The starting design is a 67-residue minibinder that lays two helices against a mostly helical surface of its target, a bacterial transcriptional repressor.

Target sequence: MEVTNIQELRLTKQRGVVLGVIRDAHEHLTANEVFERSRALLPSISFATVYNSLRYLKEINQIAEIQFGNGASRFDRMTHRHDHAICNDCGKLVDIDLPHPPELVKRAAKLSKFKPQSLEFTLRGQCPECVNKLKN

Starting binder sequence: SEEIRRAIRRLQRILAETDRTDDRLMQLLQRQPPGSPAARAIRRALARVARRIEQLFKAIDELKALL

On the binder's first helix, Asp19 hydrogen-bonds to the target's loop residue Ser46 and to the backbone of target Ala48. Binder Asp23 forms a salt bridge with target Arg39, and binder Met26 rests on target Phe35 and Arg39. Along the second helix, Ala50, Ile53, Glu54 and Phe57 cover a target patch made of Phe47, Ala48, Tyr51, Asn52 and Arg55, and binder Asp61 pairs with that arginine.

All structures and outcomes here come from computation, not experiment. Each trial is made on, and compared with, the best design so far, called the template.

Does binding to the target get worse or better with Ala50Asn?

Worse, the prediction says. Ala50 sets its lone methyl group against target Phe47, and with asparagine there the binder has no reliable modelled position. A larger, polar amide may be hard to fit beside that ring.

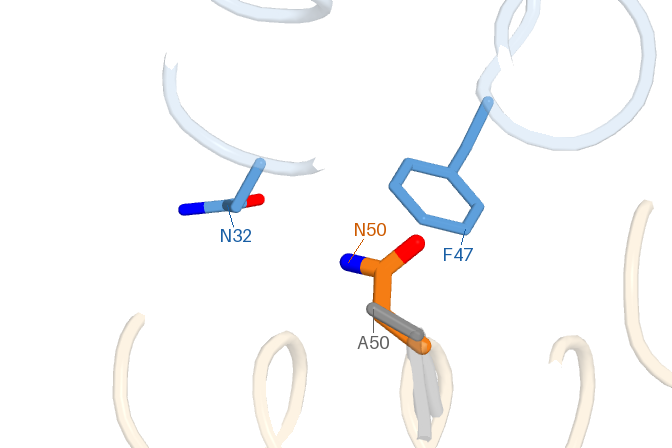
Ala50Asn is laid onto the template's pose near target Asn32 and Phe47, with the old side chain gray, the new one orange and the target's residues blue. Throughout, dashed lines are the polar contacts of just the one model drawn; some don't hold up in repeat predictions, and the text doesn't count them.

What is the call on Glu54Met: keep, cut, or indifferent?

Keep; predicted binding improves, and this variant becomes the template. On the second helix, methionine lies against target Phe47 and Tyr51, as glutamate does before it. Since the partners are the same, the gain probably comes from chemistry: a flexible, nonpolar side chain suits aromatic rings better than a carboxylate, which is costly to shield from water.

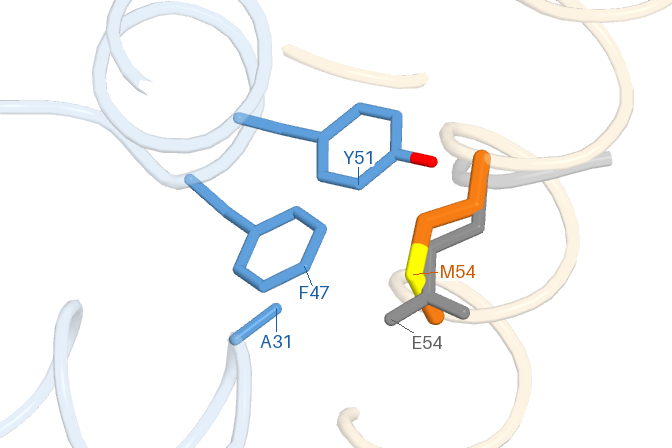
Glu54Met is shown with target Ala31, Phe47 and Tyr51.

Briefly, what does Ile53Met do to binding?

It is predicted to impair it severely. Ile53 fits against target Phe47 and Ala48, whereas the methionine variant cannot be placed with confidence. Both residues are hydrophobic, which suggests that isoleucine's compact, branched shape matters here.

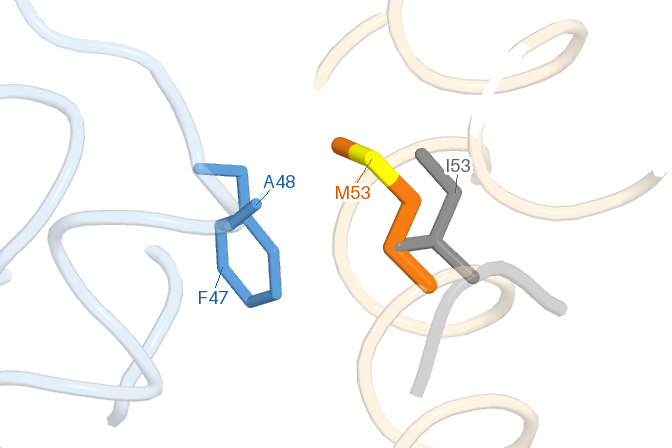
Ile53Met appears beside target Phe47 and Ala48.

True or false: with Ala50Val, the binder no longer binds as well as the template?

True; it is expected to bind far less well. Alanine's contact with target Phe47 gives way to an uncertain pose. Valine adds no polarity, so the likely trouble is bulk, from a branch right next to the helix backbone.

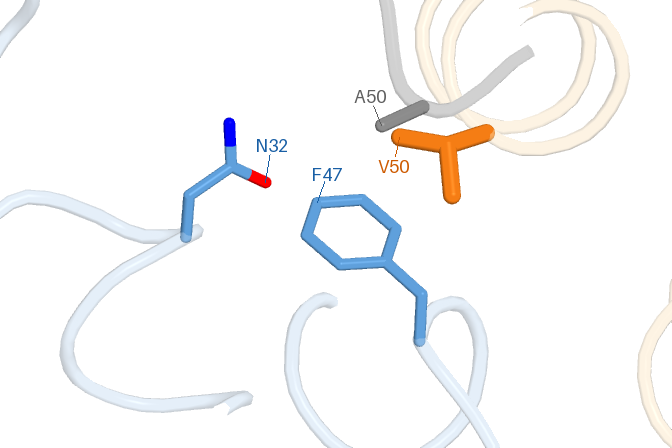
Ala50Val is shown with target Asn32 and Phe47.

Is binding better or worse when Met26Asp and Met54Trp are made together?

Much worse, by prediction. In the template, Met26 touches target Phe35 and Arg39, and Met54 touches target Phe47 and Tyr51. No dependable arrangement emerges for the variant. Aspartate removes nonpolar surface from one helix and tryptophan may crowd the other, but this trial cannot divide the blame.

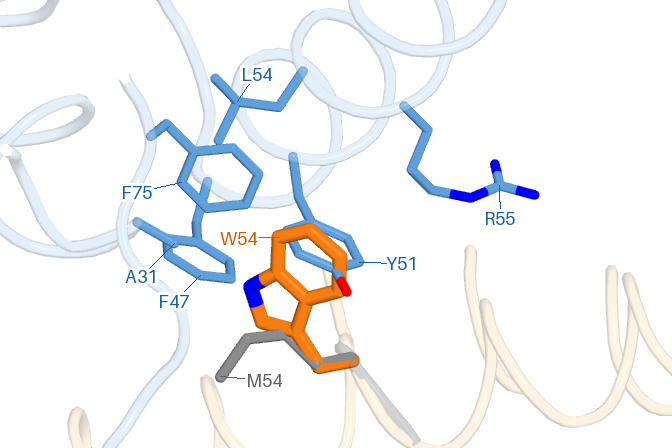
Binder substitution Met54Trp is overlaid on the template's pose among target Ala31, Phe47, Tyr51, Leu54, Arg55 and Phe75.

Keep, cut, or indifferent: where does Ile53Arg fall?

Cut; computed binding worsens sharply. Isoleucine's nonpolar contact with target Phe47 and Ala48 has no trustworthy counterpart in the variant's model. Arginine is long and unbranched at its base, like the methionine tried here, and adds a charge that this patch is probably ill suited to bury.

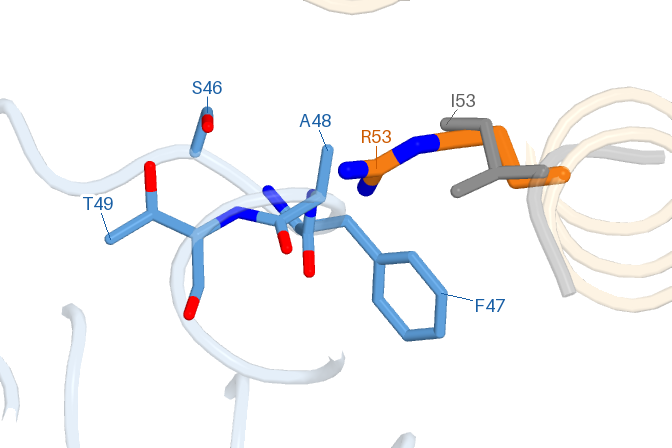
Ile53Arg is laid onto the template's pose beside target Ser46, Phe47, Ala48 and Thr49.

In short, how does Asp61Asn affect binding?

It greatly impairs it in the model. Asp61, toward the end of the second helix, forms a salt bridge with target Arg55, and with asparagine the binder's placement becomes doubtful. The two side chains are nearly the same size, so the missing negative charge is the likeliest cause.

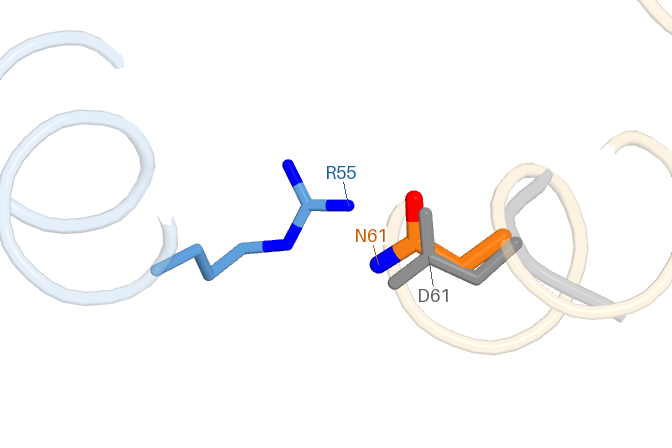
Asp61Asn is overlaid on the template's pose next to target Arg55.

True or false: Ala50Leu together with Phe57Trp leaves the binder weaker than the template?

True; predicted binding is far weaker. The template's Ala50 meets target Phe47, while its Phe57 spans target Ala48, Tyr51, Asn52 and Arg55. With both enlarged, the binder finds no convincing pose. Either substitution could overfill its site, and neither is tested alone.

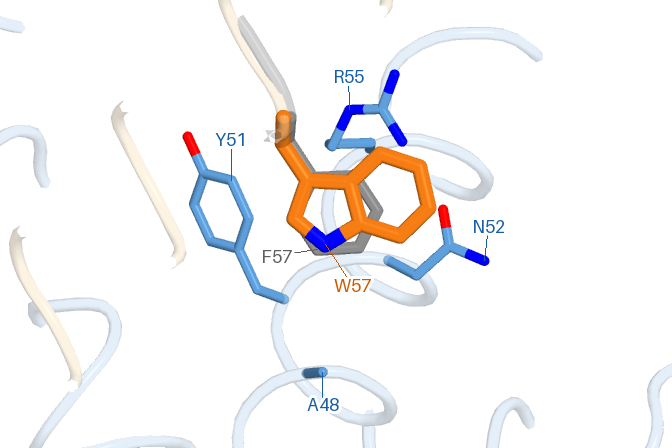
Phe57Trp is laid onto the template's pose among target Ala48, Tyr51, Asn52 and Arg55.

Does Asp61Trp make binding worse or better?

Far worse, according to the prediction. Tryptophan cannot reproduce aspartate's salt bridge to target Arg55, and the modelled complex is unreliable. An aromatic ring can stack on arginine, but two very different neutral replacements now fail here, which again points to charge.

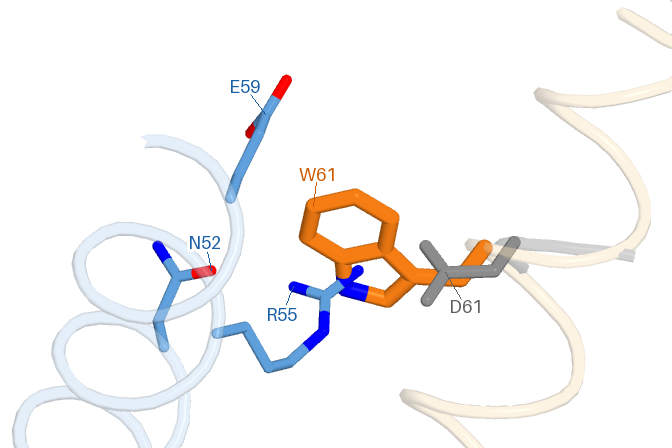
Asp61Trp is overlaid on the template's pose near target Asn52, Arg55 and Glu59.

What is the verdict on Ala50Ile: keep, cut, or indifferent?

Cut; binding is expected to fall steeply. Where alanine sits against target Phe47, isoleucine yields no well-defined fit. It branches next to the backbone as valine does, strengthening the inference that the helix passes too close to the target for extra bulk.

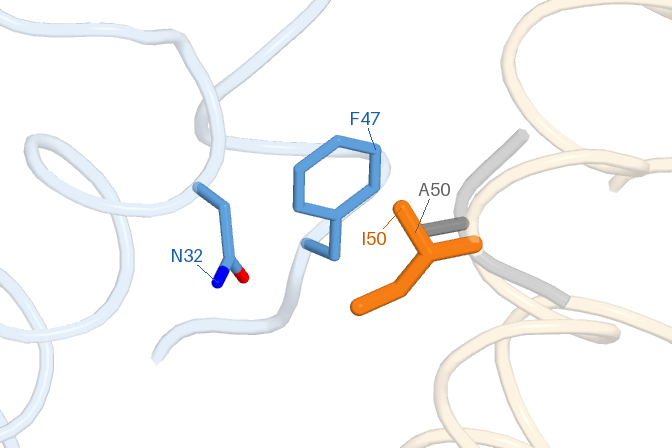
Ala50Ile appears with target Asn32 and Phe47.

Briefly, what does Met54Tyr mean for binding?

A large predicted loss. Met54 lies along target Phe47 and Tyr51, but the tyrosine variant's position is too uncertain to assign contacts. Aromatic neighbours do not guarantee a home for another ring, and methionine may bend into a space that rigid tyrosine cannot use.

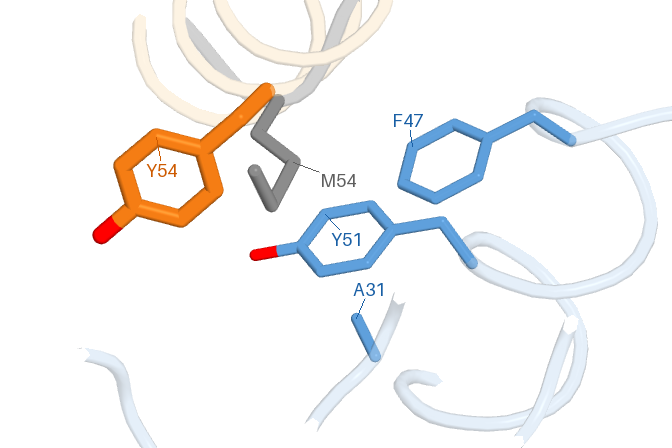
Met54Tyr is laid onto the template's pose beside target Ala31, Phe47 and Tyr51.

True or false: with Met26Tyr, the binder falls short of the template?

False; it is predicted to bind far better, and becomes the new template with Met54 retained. On the first helix, tyrosine keeps methionine's partners, target Phe35 and Arg39. Its ring plausibly offers a broader surface to the phenylalanine and a favorable face to the arginine's flat, positively charged end.

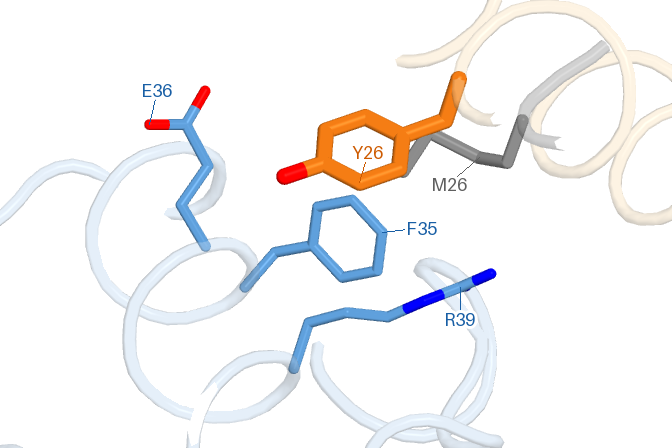
Met26Tyr is shown with target Phe35, Glu36 and Arg39.

Is binding worse or better with Leu46Ser?

Most likely neither; the prediction is about the same, and the template keeps leucine. Neither side chain at this second-helix position makes lasting contact with the target, which may be why so marked a change in size and polarity matters so little.

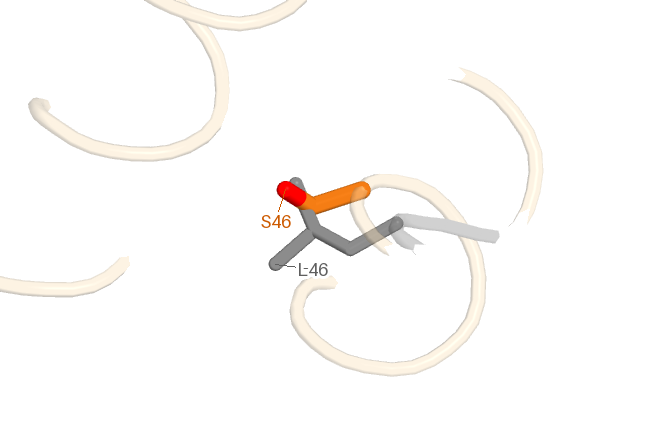
Leu46Ser is shown with no target residue near enough to draw.

What is the call on Asp22His paired with Arg51Asn: keep, cut, or indifferent?

Keep; modelled binding improves, and both substitutions enter the template. On the first helix, Asp22 only grazes target Phe35 and Phe47, whereas histidine settles against both rings. Binder position 51, on the second helix, has no persistent target contact before or after. The added ring packing is a plausible explanation, though without separate variants the gain belongs to the pair.

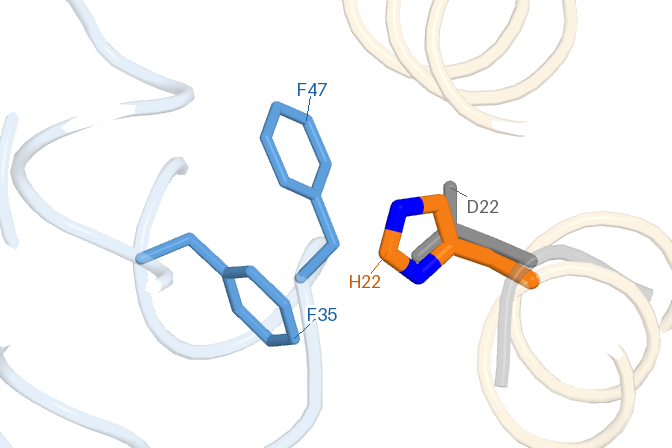
Asp22His appears with target Phe35 and Phe47.

What does Ala50Ser do to binding?

It has essentially no predicted effect, so alanine stays. Serine preserves the contact with target Phe47 and adds a hydrogen bond to target Asn32. It seems small enough for the site, while the new bond may only repay the cost of taking its hydroxyl out of water.

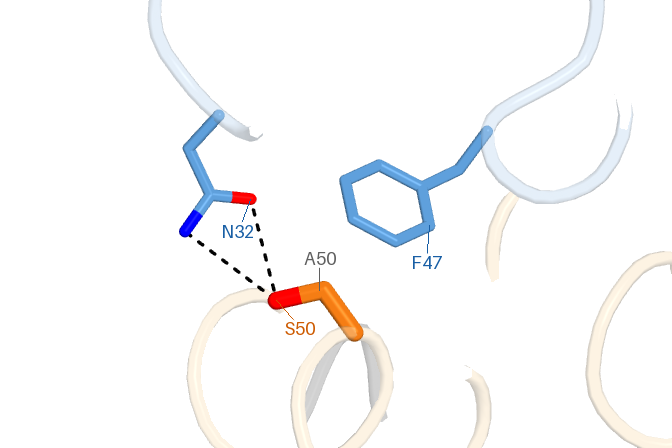
Ala50Ser is shown beside target Asn32 and Phe47.

True or false: with Asp19Pro, binding no longer matches the template's?

True; computed binding is much poorer. Proline still touches target Ala48 but loses aspartate's hydrogen bonds to target Ser46 and the Ala48 backbone. The binder shifts, separating its Asp23 from target Arg39, its Ile53 from target Ala48 and its Met54 from target Phe47. New hydrogen bonds to target Asn32, from binder His22 and the backbone of binder Leu46, do not compensate. The lost polar anchor may be responsible, though proline can also distort a helix.

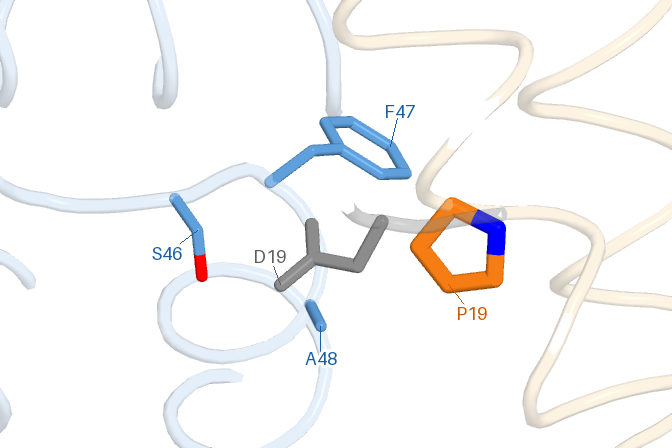
Asp19Pro appears near target Ser46, Phe47 and Ala48.

Does binding get better or worse with Asp19Leu?

Much worse, the model predicts. Leucine also keeps the contact with target Ala48 without either hydrogen bond. Binder Asp23 and Tyr26 lose their hold on target Arg39, and binder Ile53 leaves target Ala48. In return, binder His22 and the Leu46 backbone bond to target Asn32, and binder Met54 reaches target Ala31. Because leucine is comfortable in a helix, the missing hydrogen bonds look like the common cause at position 19.

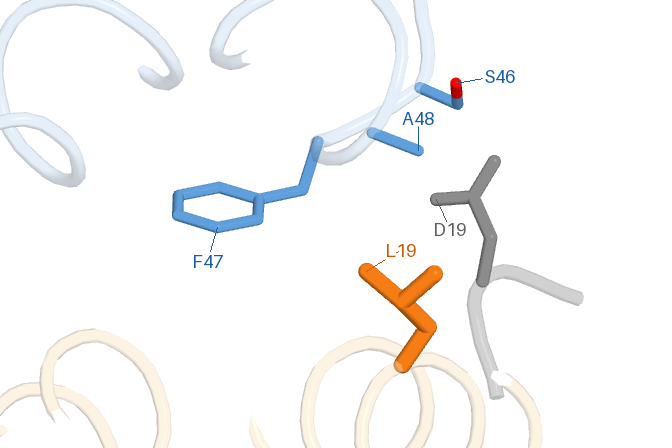
Asp19Leu is shown with target Ser46, Phe47 and Ala48.

Which design comes out best overall?

It is the one carrying Asp22His, Met26Tyr, Arg51Asn and Glu54Met, which is predicted to bind far better than the start. Its confidently modelled interface retains the starting hydrogen bonds and salt bridges, and also shows a salt bridge between the binder's unchanged Arg43 and target Glu36.

Final binder sequence: SEEIRRAIRRLQRILAETDRTHDRLYQLLQRQPPGSPAARAIRRALARVANRIMQLFKAIDELKALL

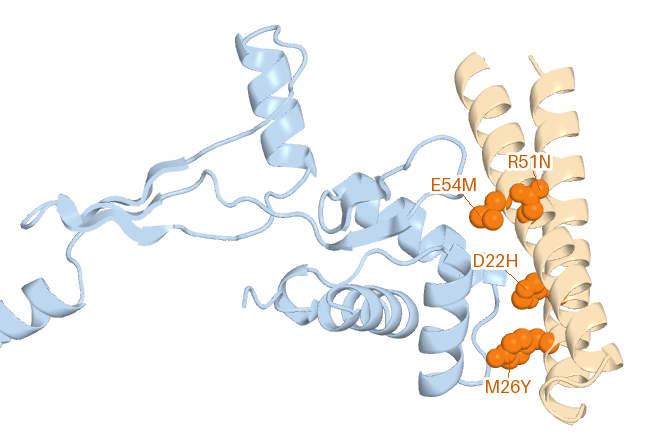
The whole final complex is shown with the target pale blue, the binder pale orange and the side chains that differ from the start as orange spheres.

What does this target want from a binder?

The predictions favor close packing over target Phe35, Phe47 and Tyr51, held in place by polar contacts. On the binder's first helix, that means tyrosine at 26 against target Phe35 and Arg39, and aspartate at 19 for the hydrogen bonds to target Ser46 and Ala48. Histidine at 22 also appears suitable, although it is tested only alongside Asn51.

On the second helix, they favor a small alanine or serine at 50, branched isoleucine at 53, flexible, nonpolar methionine at 54 and negatively charged aspartate at 61, opposite target Arg55. Binder Phe57 supplies broad packing, and binder Asp23 and Arg43 supply salt bridges, though no trial isolates their contributions.

The choices to avoid, by these predictions, are side chains larger than serine at 50, long ones at 53, glutamate or a bulky ring at 54, and replacements that give up the hydrogen bonds at 19 or the charge at 61.